Nanobody variants against a corrinoid adenosyltransferase

The target is corrinoid adenosyltransferase from Candidatus Shapirobacteria: MITTKTGDNGWTGYGGKKVRKDNPIIEAIGILDELQAVLSIINYQLRITNFRKIIVDIQKIMSGKKTEVNLDVEIKRLEEKVKPVNKFIIFSNKKAIYLNWARTVTRRAERRAMALKDKKALEYLNRLSKFIYLKARETEEK

The starting nanobody, numbered sequentially along its chain: QVQLQESGGGLVQAGGSLRLSCAASGSTSNIKYMGWYRQAPGKQREFVAISWVKVTGYAGSVKGRFTISRDNAKNTVYLQMNSLEPEDTAVYYCNVKTGSGEYWGQGTQVTVSA

Predicted complex (target, then binder):
């Protein structure tokens, strides 16, 4: 006997617990997958910023593999071009807005990736959000 | 494309143990996670256990009784099920997430008699 509308009322029926939502590891991989998708849109469809190698690194993180891009180097380069500000920035340039969206998804991915217990992955995501912020600032100021 | 072969199901008395296996073959170079779900008659498929690299997670109803482990050389995930209860009766499904997609096994029946 079935007393619920399992499968008929959307993904995460009540009573039976969500098929996916009970485990933080699944959530972490899911948000990293979303981050990859956002970066892919920006890179391949909108052609705003070249994220190709970073997209590969996100895939490596999802599989527990070592990343390749040294984001500290990239951040330092951008910091020479983009001066610090002491105010909240509202991005209005179309390309900068998309980059800021990617930044916010990266920050959510960092929070959820804590479940993977991979300190290097967390450091990478932290640096990635800063890199994307600086790219958004660079784009806004041009 | 990934193919999954499950084994180890069967009939066991309450309090007994079973060990399920699921071997992944095909395009397995970038496995993200491997895990187990189960579905009892008339109920939704529910999460049981997951393994990402060496990090594991369990549904509350099986924690302490079930142990997930992996043999990465064989691309095989195991579920050691101890202290089985009649409520554990279900079809158990292997689940594998890779770079190319998410895959499900055909399922293996576990029946726990009182």
């Amino acid at each position: 006997m079935i007393t619920t509308k399992t499968g008929d009322n959307g993904w995460t029926g009540y009573g039976g617990k969500k098929v996916r939502k009970d485990n933080p590891i699944i959530e972490a991989i899911g948000i990293l997958d979303e981050l990859q998708a956002v970066l892919s849109i920006i890179n391949y469809q909108l052609r705003i910023t070249n994220f190709r190698k970073i997209i590969v690194d996100i895939q490596k993180i999802m599989s527990g593999k070592k990343t390749e891009v040294n984001l500290d180097v990239e951040i330092k380069r951008l910091e020479e071009k983009v001066k610090p500000v002491n105010k909240f920035i509202i991005f209005s340039n179309k390309k900068a807005i998309y980059l800021n969206w990617a930044r916010t998804v990266t920050r959510r991915a960092e929070r959820r990736a804590m479940a993977l217990k991979d300190k290097k992955a967390l450091e990478y995501l932290n640096r990635l959000s800063k890199f994307i912020y600086l790219k958004a600032r660079e784009t806004e100021e041009k | 494309q990934v193919q999954l072969q499950e084994s180890g199901g069967g009939l066991v008395q309450a309090g007994g143990s079973l060990r399920l296996s699921c071997a992944a073959s095909g395009s397995t170079s970038n496995i993200k996670y491997m895990g187990w779900y189960r579905q009892a008659p008339g109920k939704q498929r529910e999460f049981v256990a997951i393994s990402w690299v060496k990090v594991t997670g369990y549904a509350g109803s099986v924690k302490g009784r079930f142990t997930i482990s992996r043999d990465n050389a064989k691309n095989t995930v195991y579920l050691q099920m101890n202290s089985l209860e009649p409520e554990d009766t279900a079809v158990y499904y292997c689940n594998v997430k890779t770079g190319s997609g998410e895959y499900w096994g055909q399922g293996t029946q576990v029946t726990v008699s009182a």

All structures and binding effects here are predictions from modelled interfaces, not measurements.

The first variant, N30S in CDR1 with V53S in CDR2, appears to compromise predicted binding. The binder's N30 hydrogen-bonds to target K65, and the shorter serine finds no steady partner. Binder K32 also leaves target I29 for Q59 and S63, so the cost could have several sources.

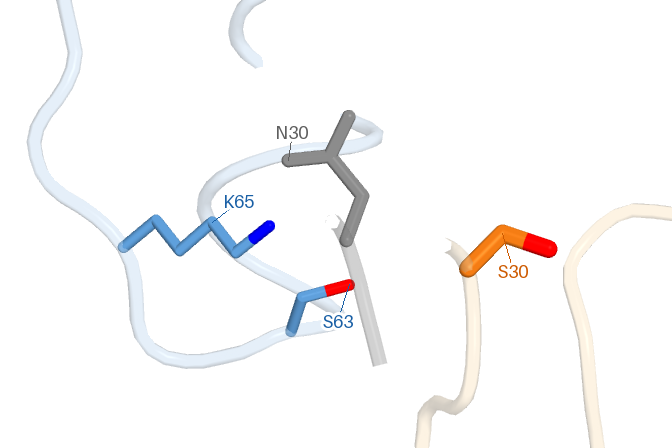
N30S near target S63 and K65, with the old side chain gray, the new one orange and target residues blue. Throughout, dashed lines are the polar contacts of just the one model drawn; the discussion ignores those that don't recur across predictions.

With S29D and K97R, the binder likely ranks alongside the running best, still the starting design. In CDR3, arginine keeps the lysine's salt bridge to target D33, while position 29 only grazes target K65 either way.

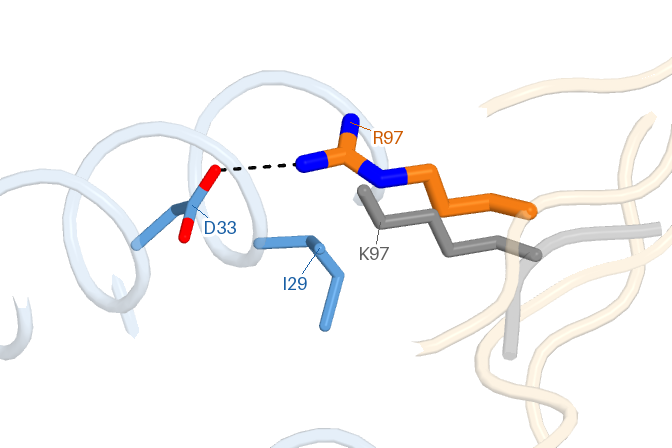
K97R with target I29 and D33.

For T56D in CDR2, the binding outlook is likely neutral. Both side chains merely brush target I25. The pose shifts and CDR1 rearranges its hydrogen bonds, to no evident advantage.

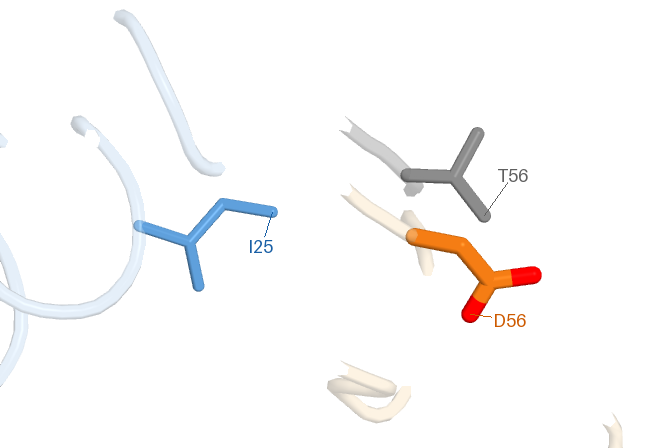
T56D beside target I25.

V55T and Y58V, both in CDR2, are predicted to improve binding over the running best. Threonine is about the size of valine and keeps its packing on target I25 and K117, but it also touches L116 and hydrogen-bonds to that residue's backbone. That may explain the gain, although the pose moves and V58 drops a faint contact with target N23. Both substitutions are carried forward.

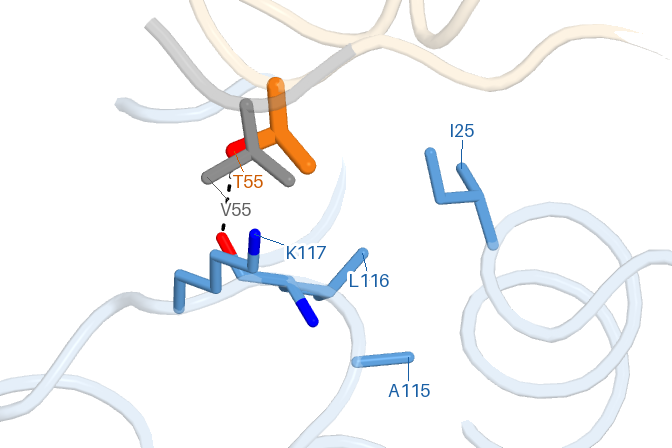
V55T with target I25, A115, L116 and K117.

The expected consequence of K32R in CDR1 is stronger binding. Arginine still lies against target I29 and M62, and in a shifted pose it adds a salt bridge to D33, plausibly through its longer reach. This becomes the running best.

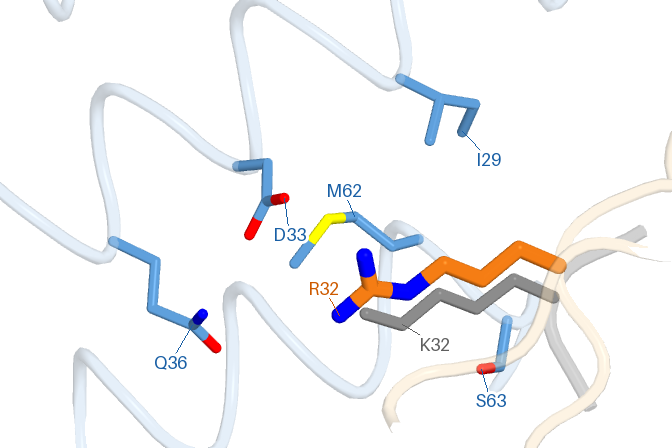
K32R among target I29, D33, Q36, M62 and S63.

Together, R32Y, T56S, G57D and K97R appear to boost predicted binding. Tyrosine gives up the new salt bridge but spreads across target I29, M62 and S63. Binder K97 had no steady partner in the preceding design, and R97 now takes over target D33. Binder D57 hydrogen-bonds to target N23, while S56 stays peripheral. As the pose shifts, binder K54 pairs with target D118 and binder V53 meets target G64, though the T55 hydrogen bond is among the losses. No substitution can be credited alone, and all four enter the running best.

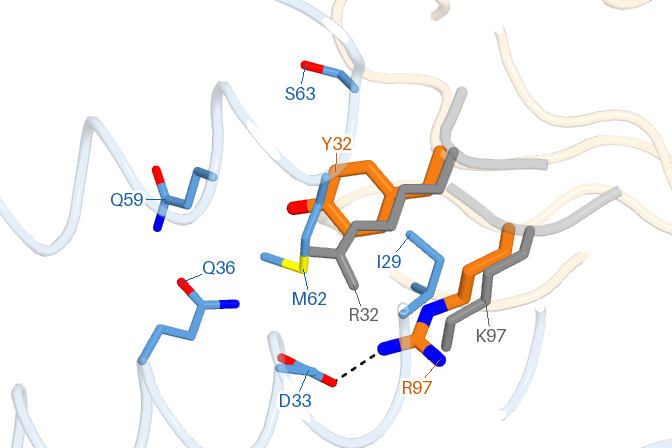
R32Y and K97R with target I29, D33, Q36, Q59, M62 and S63.

With S56R, the binder likely ranks level with the running best. Even a long, charged side chain only skims target I25, suggesting that this position lies at the interface's edge.

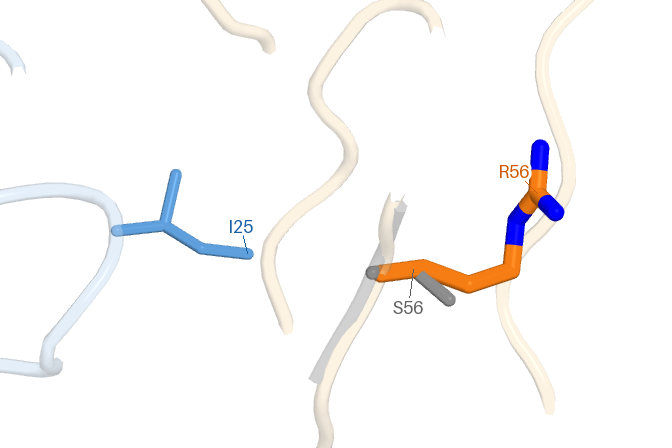
S56R beside target I25.

For Y32I, I50V, K54Q and E102L, the predicted outlook is neutral. Binder I32 still covers target I29 and M62, and binder V50 keeps target I25 and I26 while adding N23. Glutamine at 54 replaces the salt bridge to target D118 with a hydrogen bond, and position 102 has no steady contact. Preserving the hydrophobic packing may be what makes this set tolerable.

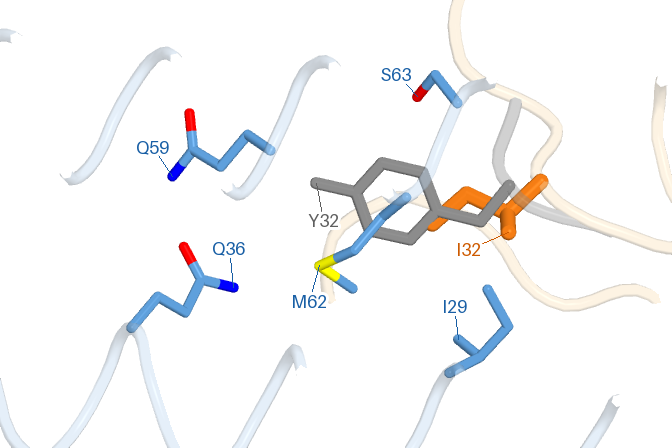
Y32I among target I29, Q36, Q59, M62 and S63.

With W52H, T55V, S56T and R97K, modelled binding holds steady. In CDR2, histidine loses much of the tryptophan's packing, yet retains target L116 and the hydrogen bond to the M62 backbone, which either ring's NH can supply. Binder V55 covers target I25, L116 and K117, and lysine at 97 keeps the bridge to target D33.

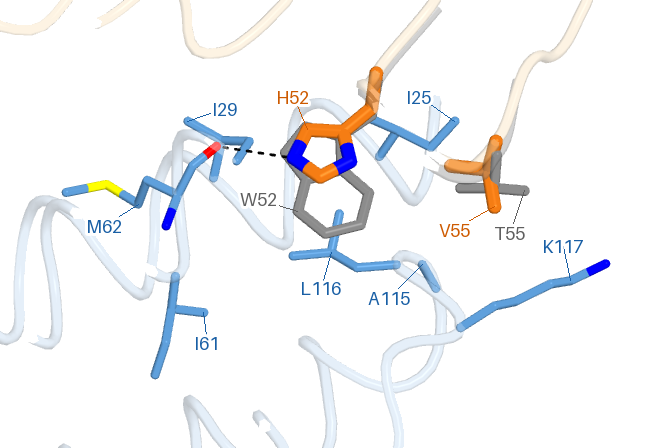
W52H and T55V with target I25, I29, I61, M62, A115, L116 and K117.

The expected consequence of Y33K in CDR1 is much weaker binding. Tyrosine rests on target I26 and I29, whereas the lysine variant cannot be placed reliably. Presumably a flexible, charged chain is a poor substitute for a ring on this hydrophobic helix surface.

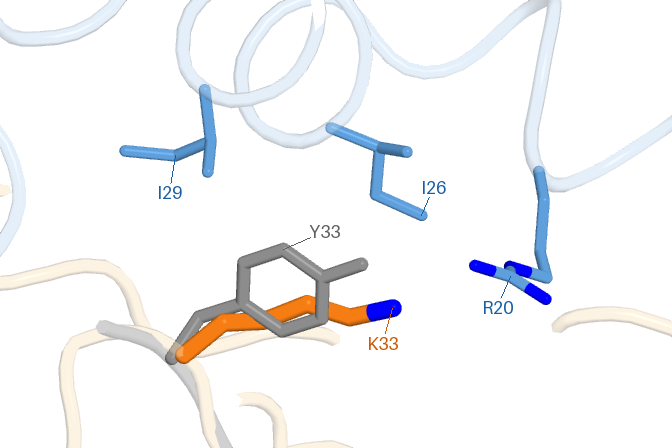
Y33K laid onto the earlier pose, with target R20, I26 and I29.

Y32N with W52L appears to weaken predicted binding. Asparagine keeps target I29 and M62 and hydrogen-bonds to S63, but leucine touches only I25. Unlike histidine, it loses both target L116 and the bond to the M62 backbone, having no side-chain donor. Position 52 is therefore the likelier cause, though it is not isolated.

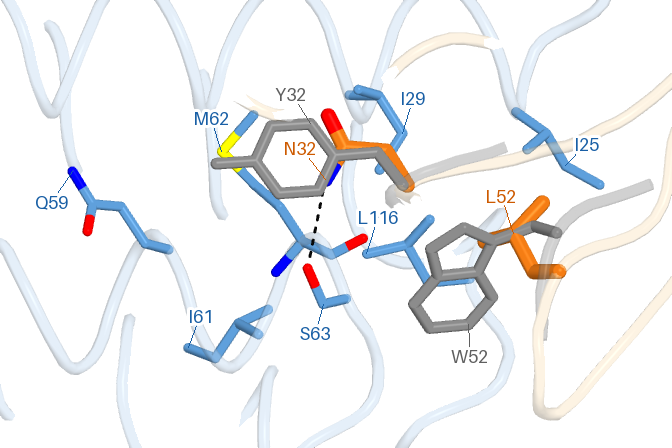
W52L and Y32N with target I25, I29, Q59, I61, M62, S63 and L116.

With S29T, I50F, K54R and E102L, the binder likely ranks far below the running best. Phenylalanine still touches target I25 and I26, and arginine keeps the D118 salt bridge, but the pose moves. Binder position 29 loses its backbone hydrogen bond to target K65, and binder T55 leaves target L116. The ring at 50 may be too bulky, though the contacts do not settle this.

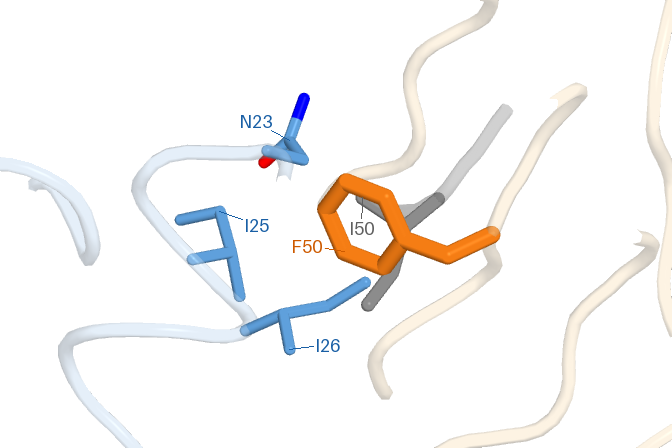
I50F against target N23, I25 and I26.

For I50T in CDR2, the binding outlook is likely strongly negative. Isoleucine packs against target I25 and I26, and with threonine no dependable pose emerges. Since the similarly shaped valine was tolerated in an earlier combination, the problem is probably a hydroxyl in this hydrophobic contact.

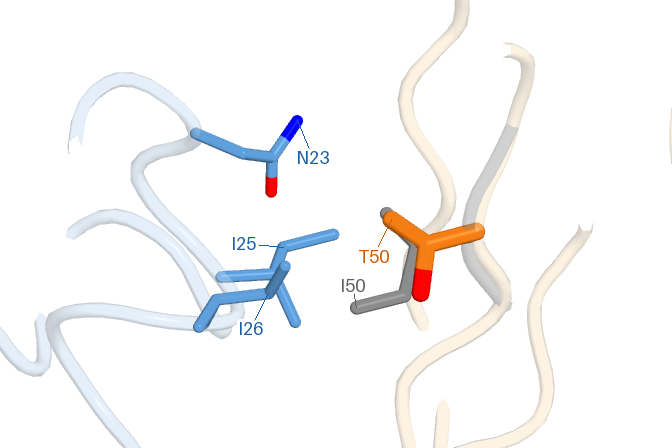
I50T laid onto the earlier pose, with target N23, I25 and I26.

With I31F and I50V, predicted binding deteriorates sharply, and the binder's placement becomes uncertain. Binder I31 only grazes target S63, so its contacts explain little. The earlier tolerance of V50 casts suspicion on phenylalanine, which might distort CDR1, but valine had different companions then.

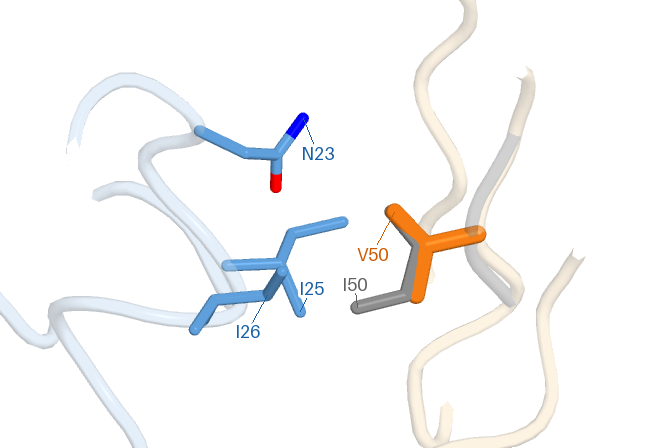
I50V laid onto the earlier pose, with target N23, I25 and I26.

The expected consequence of S29A, Y33F, V53I and S56D is weaker binding. Binder F33 keeps target I26 and I29, binder I53 keeps target G64, and position 56 remains marginal. The pose shifts and position 29 loses its backbone hydrogen bond to target K65, which may contribute, as may the missing tyrosine hydroxyl.

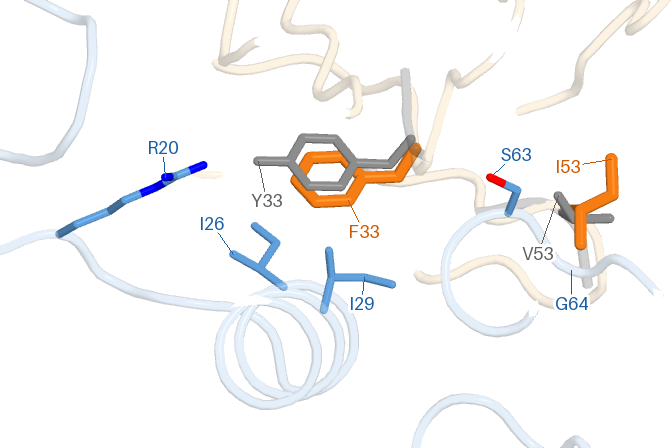
Y33F and V53I with target R20, I26, I29, S63 and G64.

T55D with S56A appears to damage predicted binding severely. Aspartate gains a salt bridge to target K117 but abandons I25 and L116, and binder W52 loses packing on target M62 and D118. Position 56 has been permissive, so the likelier fault is a charge where valine or threonine covers hydrophobic surface.

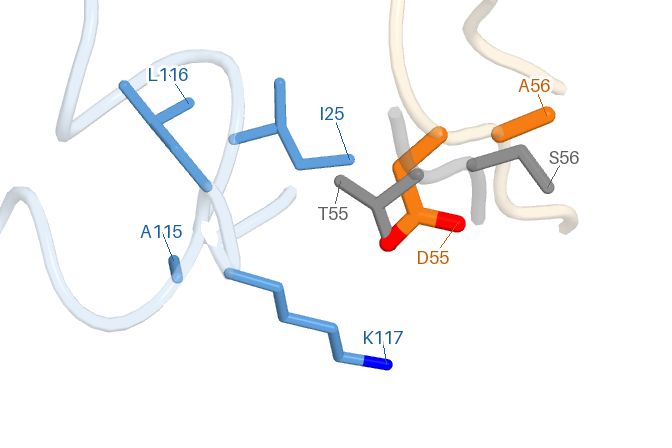
T55D and S56A with target I25, A115, L116 and K117.

With I31L, Y32T, V53L and T55F, the binder likely ranks far beneath the running best. This shrinks the side chain over target I29 and M62 and enlarges those facing G64 and L116. Crowding in CDR2 is conceivable, but without a trustworthy pose the cause stays open.

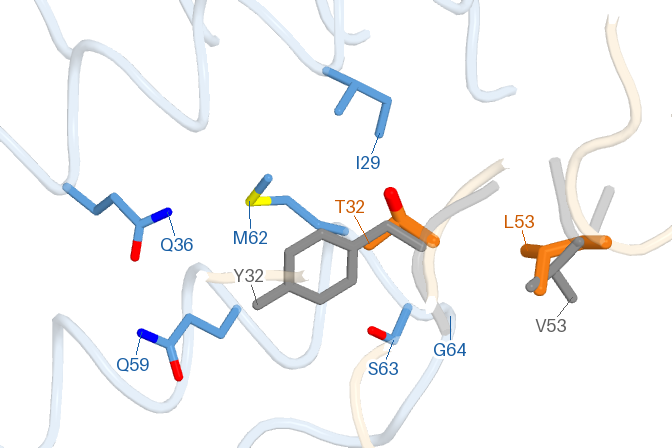
Y32T and V53L with target I29, Q36, Q59, M62, S63 and G64.

For S29R, Y32W, Y33G and W52Y, the predicted outlook is strongly negative, again with no convincing pose. Glycine removes the ring covering target I26 and I29, while both aromatics on target M62 change shape. The damage cannot be assigned to one substitution.

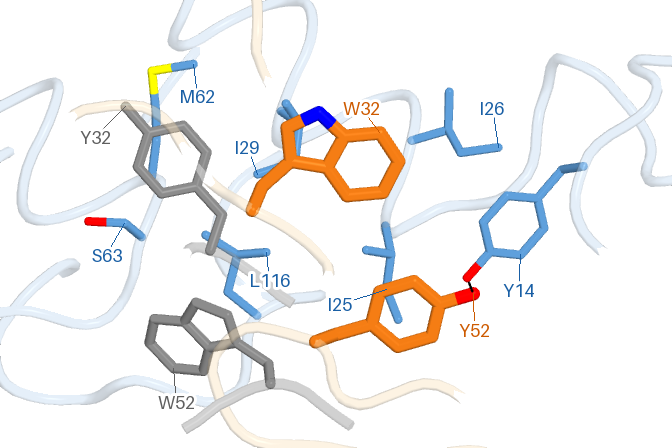
W52Y and Y32W with target Y14, I25, I26, I29, M62, S63 and L116.

The best design overall carries K32Y, V55T, T56S, G57D, Y58V and K97R. It has a confidently modelled interface and is predicted to bind far better than the start: QVQLQESGGGLVQAGGSLRLSCAASGSTSNIYYMGWYRQAPGKQREFVAISWVKTSDVAGSVKGRFTISRDNAKNTVYLQMNSLEPEDTAVYYCNVRTGSGEYWGQGTQVTVSA

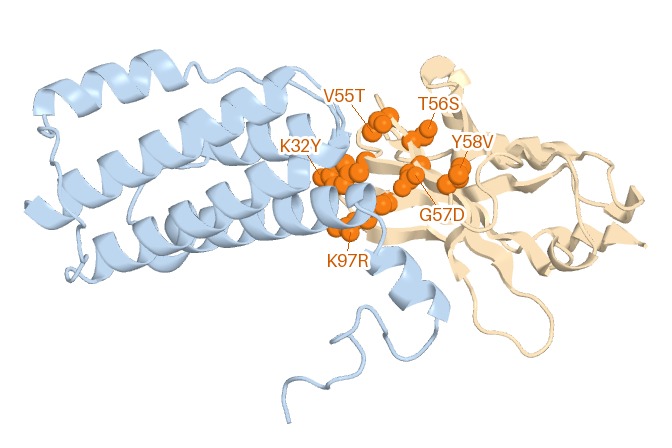
The final complex, target pale blue and binder pale orange, with side chains that differ from the start as orange spheres.

The predictions favor a binder that covers the target's hydrophobic I25, I26, I29, M62 and L116. That means tyrosine at binder position 33 and a branched aliphatic residue at 50, preferably isoleucine. Position 52 suits tryptophan, or perhaps histidine, donating a hydrogen bond to the target's M62 backbone. Position 55 suits compact threonine or valine, while 32 accepts several side chains that lie across target I29 and M62, with tyrosine in the best design.

Around this core, the favored design pairs a basic residue at 97 with target D33, binder K54 with target D118, binder D57 with target N23, and the backbone of binder S29 with target K65. Position 56 seems largely free. The predictions argue against lysine at 33 and threonine at 50 and, less directly, against aspartate at 55, leucine at 52 and bulky rings at 31 or 50. Salt bridges appear most useful when they leave the hydrophobic packing in place.